The target is a bacterial winged helix-turn-helix transcriptional regulator, or possibly one domain of it.

Target sequence: MRSFDIRLDTTFGALADPTRRAILAQLALGEATVMDIARPFAMSQPAVSRHLKVLEGAGLIVRRIEGTKRPCRLVPGALDAVDDWLRQLRAGLEANYDRLDALLAAPRPN

Starting minibinder: SDEEDEEIARLIESNEVILELFEGAYEYLDKGGILDPFLKNFSKEELEEIINEARSKIAEYKAEFAARQ

The predicted pose of the binder on its target:
């Protein structure tokens, strides 16, 4: 089993929840604590913490200790596996275009 | 030839699958607003262009292939 496939599966699993996607979008704007995240979503802190644990387990965020606070931030490059996968798909499209263009432009042999 | 026609059909089908994967990825990533901050090789606009081009080219290839039959 390839680590790339496991990371990709884990990443899409974490992204399959609209609340978790919204939390990530907020963290793209800057570091935030559980309280900073919970207020705009009208969610309890335990509910936000459960989402953050899933995101942290997927490697999409990290938490650090700052006094009594534990701010979260995005992991740089956390979506590199998705980015690489999409690049491979694009290269596949382009290669197929080139081959299809050649096959369809040629006179039929019979 | 029959081999060339089989190859054309396979390549069209391959691109249909790839397009479906791009559309699915775009939907999940865009709904969360995470496309632009997190992907280093793709903007939202670039993904939309890739998807729109694929839709157009696949339709053209299907029409050309059907005309050869």
């Amino acid at each position: 089993m390839r680590s790339f496939d496991i990371r990709l599966d884990t990443t899409f699993g974490a992204l399959a929840d609209p609340t978790r996607r919204a939390i990530l979008a907020q963290l793209a704007l800057g570091e935030a604590t559980v309280m900073d995240i919970a207020r705009p979503f009208a969610m309890s802190q335990p509910a936000v913490s459960r989402h953050l644990k899933v995101l942290e387990g997927a490697g999409l965020i990290v938490r650090r200790i700052e006094g009594t606070k534990r701010p979260c931030r995005l992991v740089p490059g956390a979506l590199d596996a998705v980015d690489d996968w999409l690049r491979q798909l694009r290269a596949g499209l382009e290669a197929n275009y080139d081959r299809l263009d050649a096959l369809l432009a040629a006179p039929r042999p019979n | 030839s029959d081999e060339e026609d089989e190859e054309i059909a396979r390549l069209i089908e391959s691109n249909e699958v790839i397009l479906e994967l791009f559309e699915g990825a775009y939907e999940y990533l865009d709904k969360g607003g995470i496309l632009d901050p997190f992907l280093k090789n793709f903007s939202k606009e670039e993904l939309e262009e890739i998807i729109n081009e694929a839709r157009s080219k696949i339709a053209e290839y299907k029409a050309e292939f059907a005309a050869r039959q």

All structures here, and all gains or losses in binding, are computed rather than measured.

## Variant 1

As for L21P/L39K/E53D, the binder ends up with about the same predicted binding as the starting design. Pro21, in the binder's first helix, keeps the leucine's contacts with target Trp85 and Leu89, although proline usually strains a helix. Lys39 loses the contact with target Asp83, and Asp53 no longer sits beside the like charge of target Glu94.

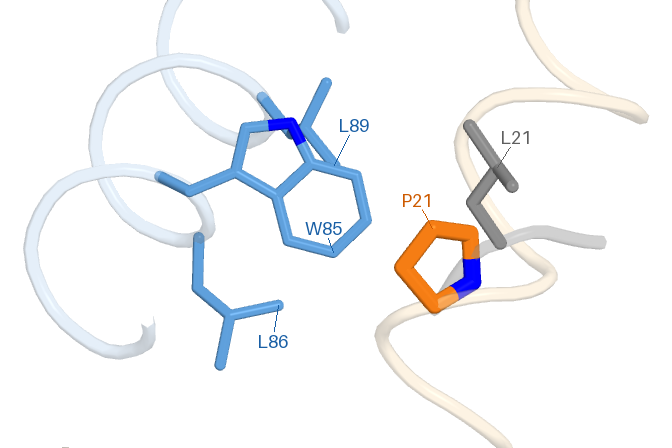
L21P near target Trp85, Leu86 and Leu89, with the old side chain gray, the new one orange and target residues blue. Here and below, any dashes link polar atoms that lie close in one sampled model; a bond that most other predictions lack is treated as absent in the text.

## Variant 2

If E4Q/N41A/F65H is made, the binder is predicted to bind equally well. Gln4 still rests against target Leu103, and position 65 hardly participates. In the loop after the binder's second helix, Ala41 loses the asparagine's side-chain hydrogen bond to target Asp83 but keeps the backbone one, which may be enough.

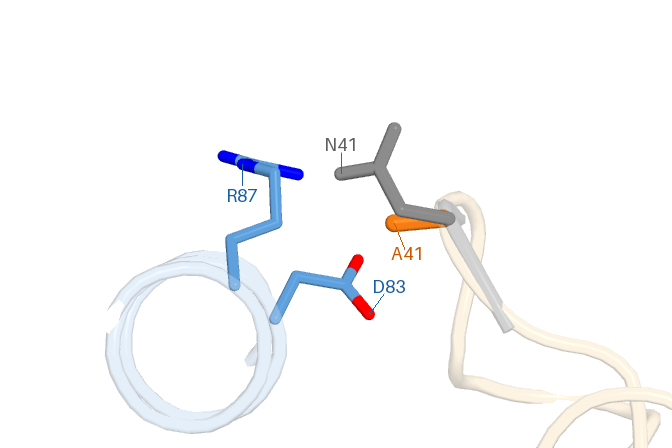
N41A near target Asp83 and Arg87, with the old binder laid onto the new pose.

## Variant 3

Carrying N15S/K62R, the binder forms a modelled interaction that matches that of the best design so far. Ser15, in the first helix, preserves the hydrogen bond to target Asn96 but no longer reaches target Leu93, a contact that seems dispensable. Neither residue at binder position 62 steadily touches the target.

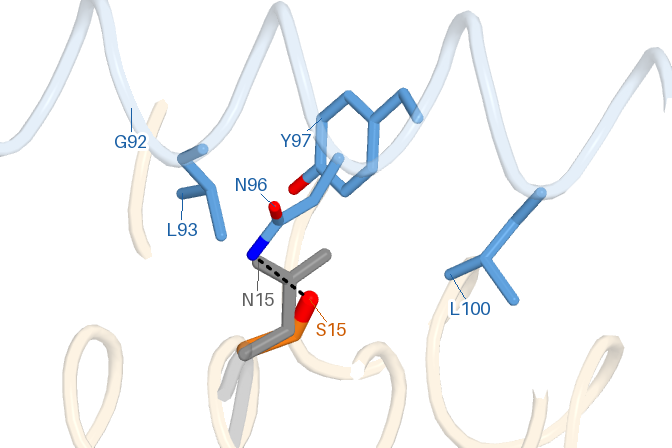
N15S near target Leu93, Asn96 and Tyr97.

## Variant 4

As for I8F/G33V/E64M, predicted binding ends up about where it was. Binder Ile8 lies against target Leu100, Leu103 and Leu104, and phenylalanine keeps only the first two. Val33 gains a firmer contact with target Ala25, and Met64 takes over the contact with target Leu104. The added hydrophobic bulk brings no evident benefit.

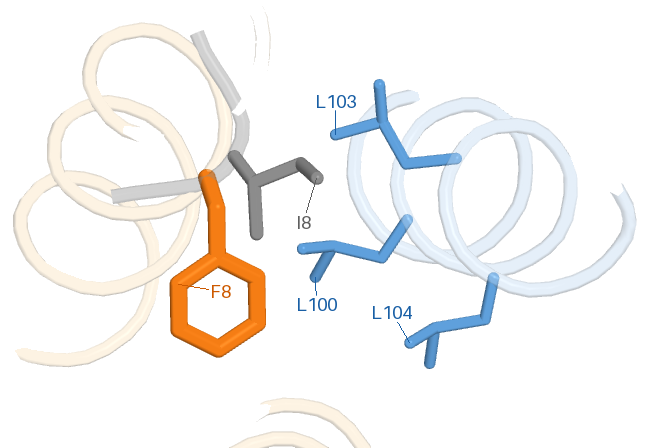
I8F near target Leu100, Leu103 and Leu104.

## Variant 5

If E4N/D5T/I12R/A54N is made, the binder is expected to bind worse. Asn4 only grazes target Leu103, Thr5 loses the salt bridge to target Arg108, and Arg12 puts a charge against the nonpolar target Leu100. In the third helix, Asn54 gains a hydrogen bond to target Tyr97, while binder Tyr61 loses its bond to that residue's backbone. Any of these could contribute, and the variant is dropped.

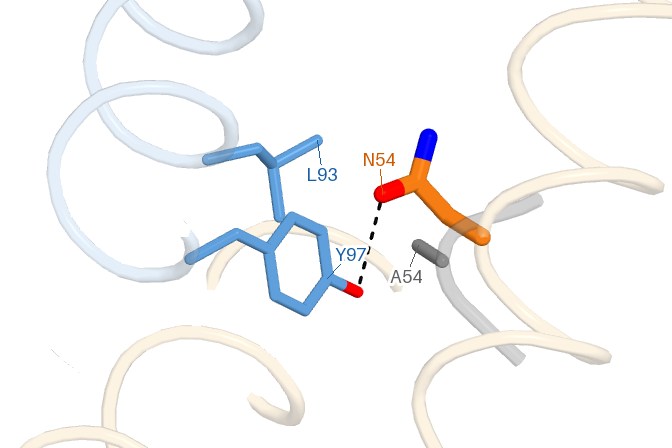
A54N near target Leu93 and Tyr97.

## Variant 6

Carrying G32Y/F38L/E64K, the binder has a predicted interaction on a par with the best design so far. Tyr32 reaches from a loop to hydrogen-bond with target Arg21. In the second helix, Leu38 keeps target Leu74 and Leu79 but gives up Leu24 and Ala28. Lys64 still touches target Leu104, suggesting that charge matters little there.

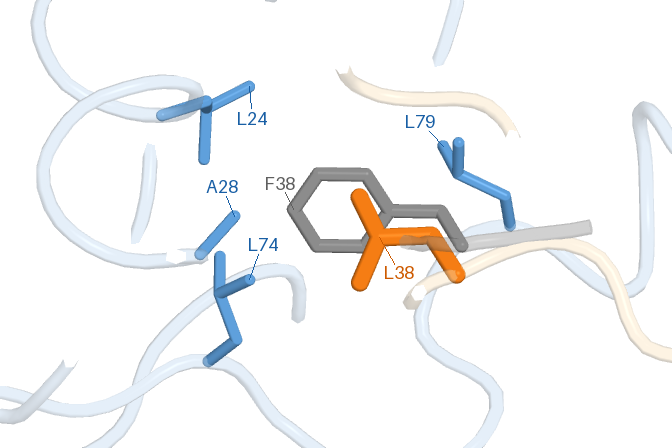
F38L near target Leu24, Ala28, Leu74 and Leu79.

## Variant 7

As for E4K/I34K/N41T/F42L, computed binding is about as good as before. Lys4 keeps target Leu103, while Lys34 retains target Ala25 but loses Leu15 and Leu24. Thr41 hydrogen-bonds to target Arg87 as well as Asp83, and Leu42 keeps target Leu86 but not Arg87. The polar gain may offset the lost packing.

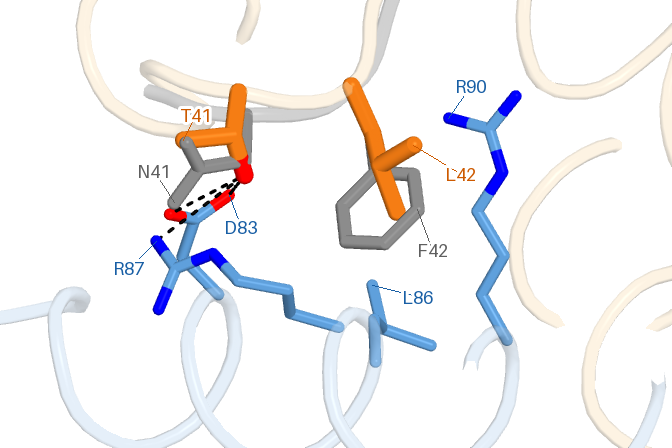
N41T/F42L near target Asp83, Leu86, Arg87 and Arg90.

## Variant 8

With N15Q/G32N, the binder is predicted to bind equally well. The longer Gln15 keeps its hydrogen bond to target Asn96 and adds one to the backbone of target Leu93. Asn32 bonds to target Arg21, which glycine only brushed. Such exposed hydrogen bonds compete with water, which may explain why they add so little.

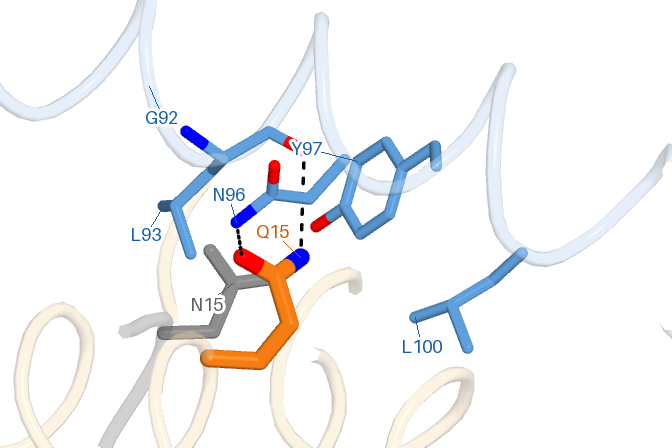
N15Q near target Leu93, Asn96 and Tyr97.

## Variant 9

Carrying F22I/G33D/I34A, the binder matches the best design so far in modelled binding. Binder Phe22 spans target Leu86, Leu89, Arg90 and Leu93, whereas isoleucine reaches only Leu89. Ala34 gives up most of the packing around target Leu24, and Asp33 makes no lasting contact. The contacts do not explain why these losses are tolerated.

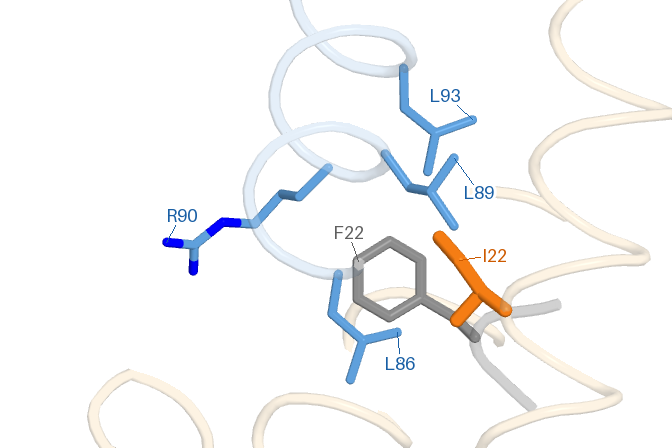
F22I near target Leu86, Leu89, Arg90 and Leu93.

## Variant 10

As for L29I/G33I/A54S/K57R, predicted binding ends up essentially unchanged. Arg57, in the third helix, stays against target Tyr97 and adds a salt bridge to target Asp101. Binder positions 29, 33 and 54 touch the target lightly at most, before and after.

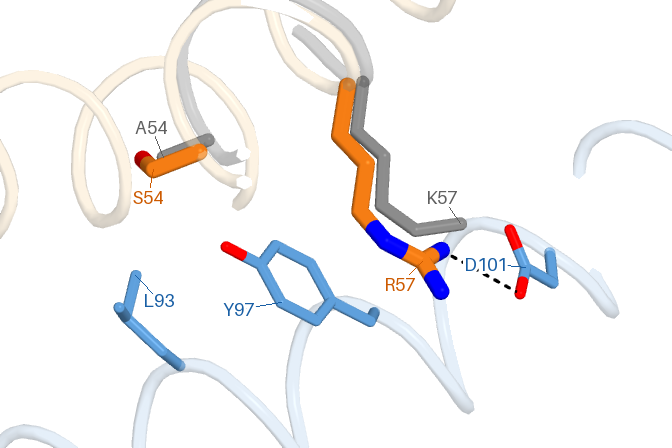
K57R/A54S near target Leu93, Tyr97 and Asp101.

## Variant 11

If E7L/N15L/I34V/K40R is made, the binder is expected to bind just as well. Leu7 loses the salt bridge to target Arg99 but keeps target Leu103. Leu15 trades its hydrogen bond for wider nonpolar contact, now including target Tyr97 and Leu100, while Val34 keeps only target Leu24. Arg40 pairs with target Asp80, Asp83 and Asp84 but approaches the like-charged Arg87. Gains and losses may cancel.

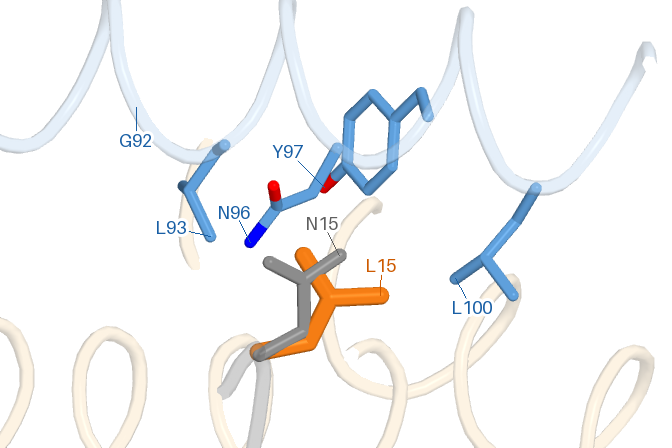
N15L near target Leu93, Asn96, Tyr97 and Leu100.

## Variant 12

Carrying S1E/E7D/L21V/L29F, the binder forms a far weaker predicted interaction than the best design so far. The complex cannot be modelled reliably, so the new contacts are unknown. Aspartate may be too short to reach target Arg99 and Leu103 as binder Glu7 does, and Phe29 may crowd its surroundings, but neither idea is tested alone. The starting design remains the best so far.

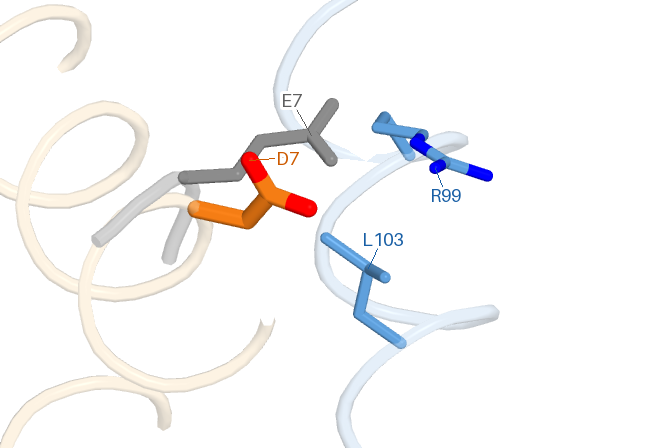
E7D near target Arg99 and Leu103, with the variant laid onto the earlier design's pose.

## Variant 13

As for L21Q/G24M/K31S, the binder ends up with better predicted binding, and all three substitutions are carried forward. In the first helix, Met24 reaches target Phe12, where glycine offered no side chain, and Gln21 keeps target Trp85 and Leu89. Ser31 adds a hydrogen bond to target Arg21, and binder Tyr28 now lies against target Phe12 and Leu15. Fuller coverage of this hydrophobic patch may help, as may replacing a helical glycine.

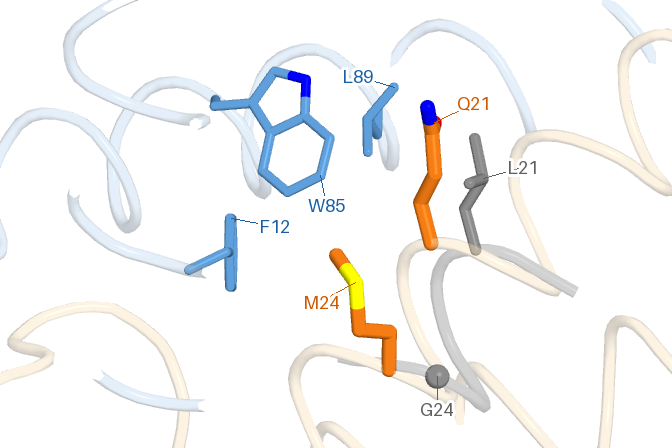
L21Q/G24M near target Phe12, Trp85 and Leu89.

## Variant 14

If M24K/A25V is made, the binder is predicted to bind as well as the new best design so far. Lys24 only skims target Phe12, but Val25 picks up that ring while keeping target Leu86. One binder position may be covering for its neighbor. Neither substitution is kept.

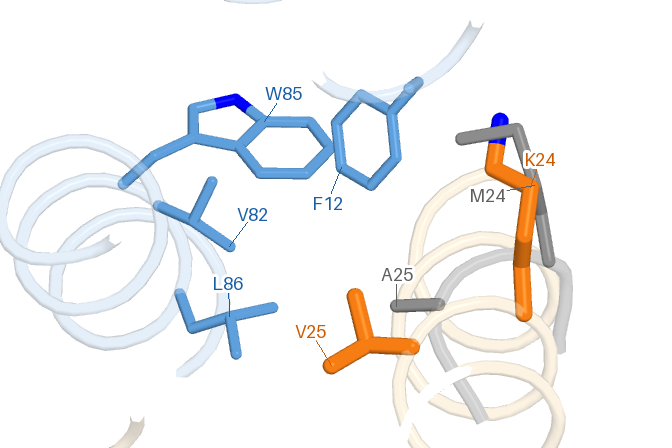
A25V/M24K near target Phe12, Val82, Trp85 and Leu86.

## Variant 15

Carrying D30S/I34L/P37K/F38L, the binder forms a stronger modelled interaction, and all four substitutions are kept. Leu38 holds target Leu74 and Leu79 as phenylalanine did. Leu34 retreats from target Leu24, which binder Leu35 now contacts along with target Arg21. Ser30 and Lys37 make no stable contact. These contacts do not clearly explain the gain, though removing a proline may let the second helix settle better.

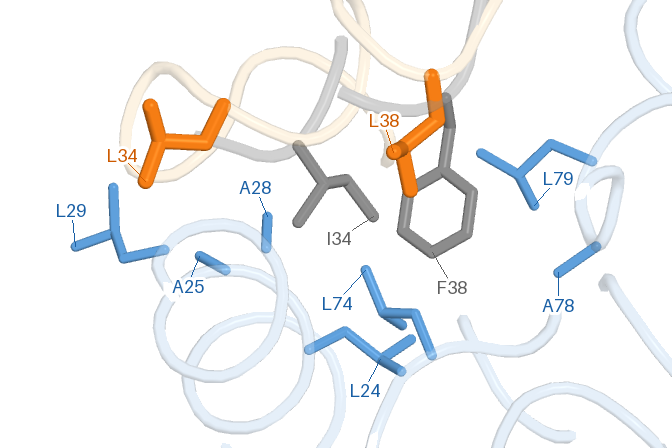
F38L/I34L near target Leu24, Ala25, Leu74 and Leu79.

## Variant 16

As for F22I/M24D/N41H/E53W, predicted binding ends up worse, and the variant is dropped. Asp24 loses methionine's contacts with target Phe12 and Trp85, and Ile22 again reaches only target Leu89. His41 preserves the bonds to target Asp83, and Trp53 leans on target Tyr97. F22I was tolerated in variant 9, so a short, charged residue beside the aromatic patch is a plausible cause, though not an isolated one.

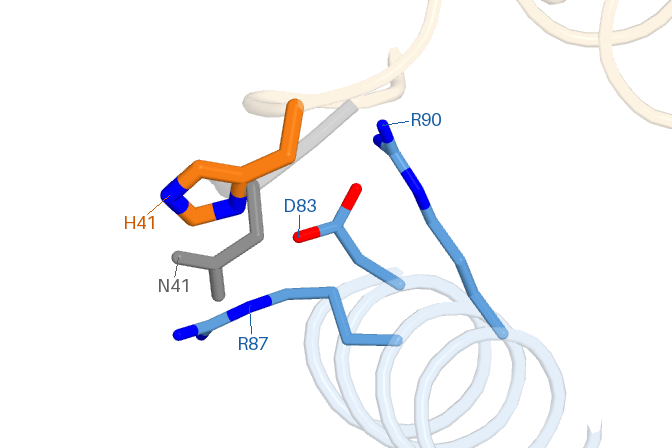
N41H near target Asp83, Arg87 and Arg90.

## Variant 17

If G32E/L35A is made, the binder is expected to bind better, and both substitutions are carried forward. Glu32 lies along target Arg21, Ala22 and Ala25, where glycine made no steady contact. Ala35 gives up target Arg21 and Leu24, while binder Ser31 regains a hydrogen bond to Arg21. The acid may suit this arginine, although no salt bridge appears, and the smaller residue 35 may let the loop sit closer.

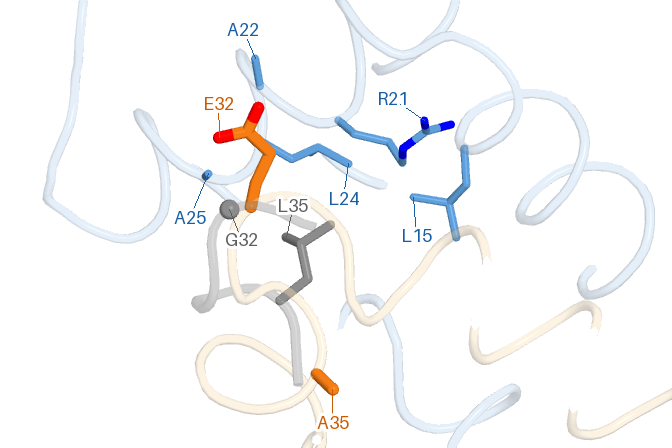
L35A/G32E near target Arg21, Ala22, Leu24 and Ala25.

## Variant 18

Carrying E7A/L47R/E53H, the binder forms a far weaker predicted interaction than the best design so far. Ala7 loses the salt bridge to target Arg99 and nearly all contact with target Leu103, and His53 settles against target Tyr97. Since Leu7 was tolerated without that bridge, lost packing may matter more than lost charge. Arg47 replaces a third-helix leucine that only grazed target Leu86, and could instead disturb the binder's own core.

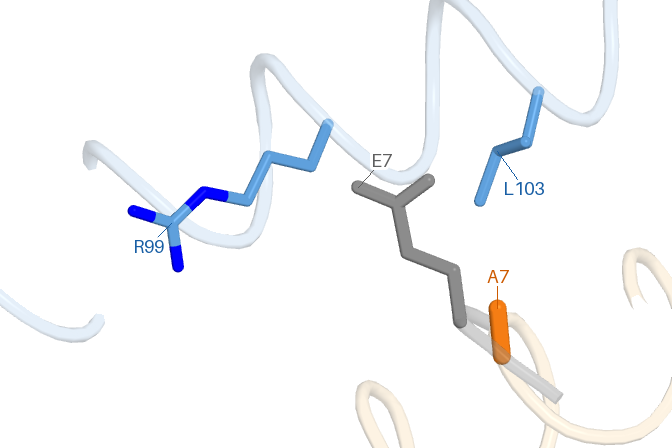
E7A near target Arg99 and Leu103.

## The overall best design

Variant 17 is the best overall, with far better predicted binding than the start. It carries L21Q/G24M/D30S/K31S/G32E/I34L/L35A/P37K/F38L.

Final sequence: SDEEDEEIARLIESNEVILEQFEMAYEYLSSEGLADKLLKNFSKEELEEIINEARSKIAEYKAEFAARQ

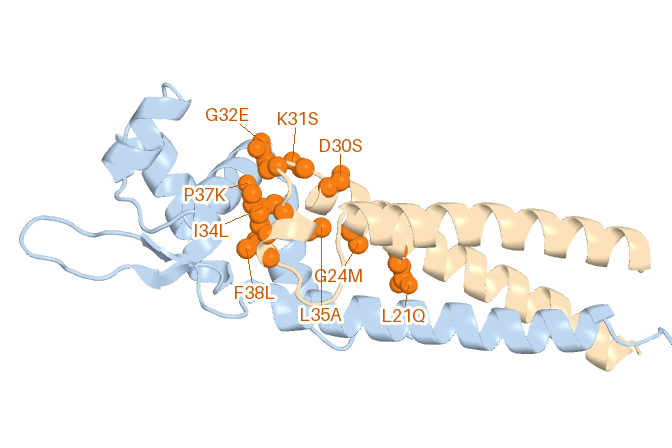
The final complex, with the target pale blue, the binder pale orange and side chains that differ from the start as orange spheres.

## What this target wants

The predictions favor a long, mostly nonpolar binder face along the target helix running from Trp85 to Leu104. Binder Ile8, Leu11, Ile12, Ile18 and Phe22 supply it, with Tyr61 covering target Tyr97 and Leu100 and hydrogen-bonding to Asp101. Binder position 7 seems to need enough length to reach target Leu103, as glutamate and leucine have, while position 15 accepts polar or nonpolar residues.

All the predicted gains come from grouped substitutions between binder positions 21 and 38. They favor nonpolar cover for target Phe12, from Met24, Ala25 and Tyr28, and polar Ser31 and Glu32 beside target Arg21, paired with a small residue at 35. Binder Leu38 suffices against target Leu79. In the following loop, binder Lys40 pairs with target Asp80, and position 41 bonds to target Asp83 through its backbone with every side chain tried.

The predictions argue against aspartate or alanine at binder position 7, aspartate at 24, and arginine at the hydrophobic positions 12 and 47, although each appears only alongside other substitutions. An extra hydrogen bond or salt bridge often leaves computed binding unchanged.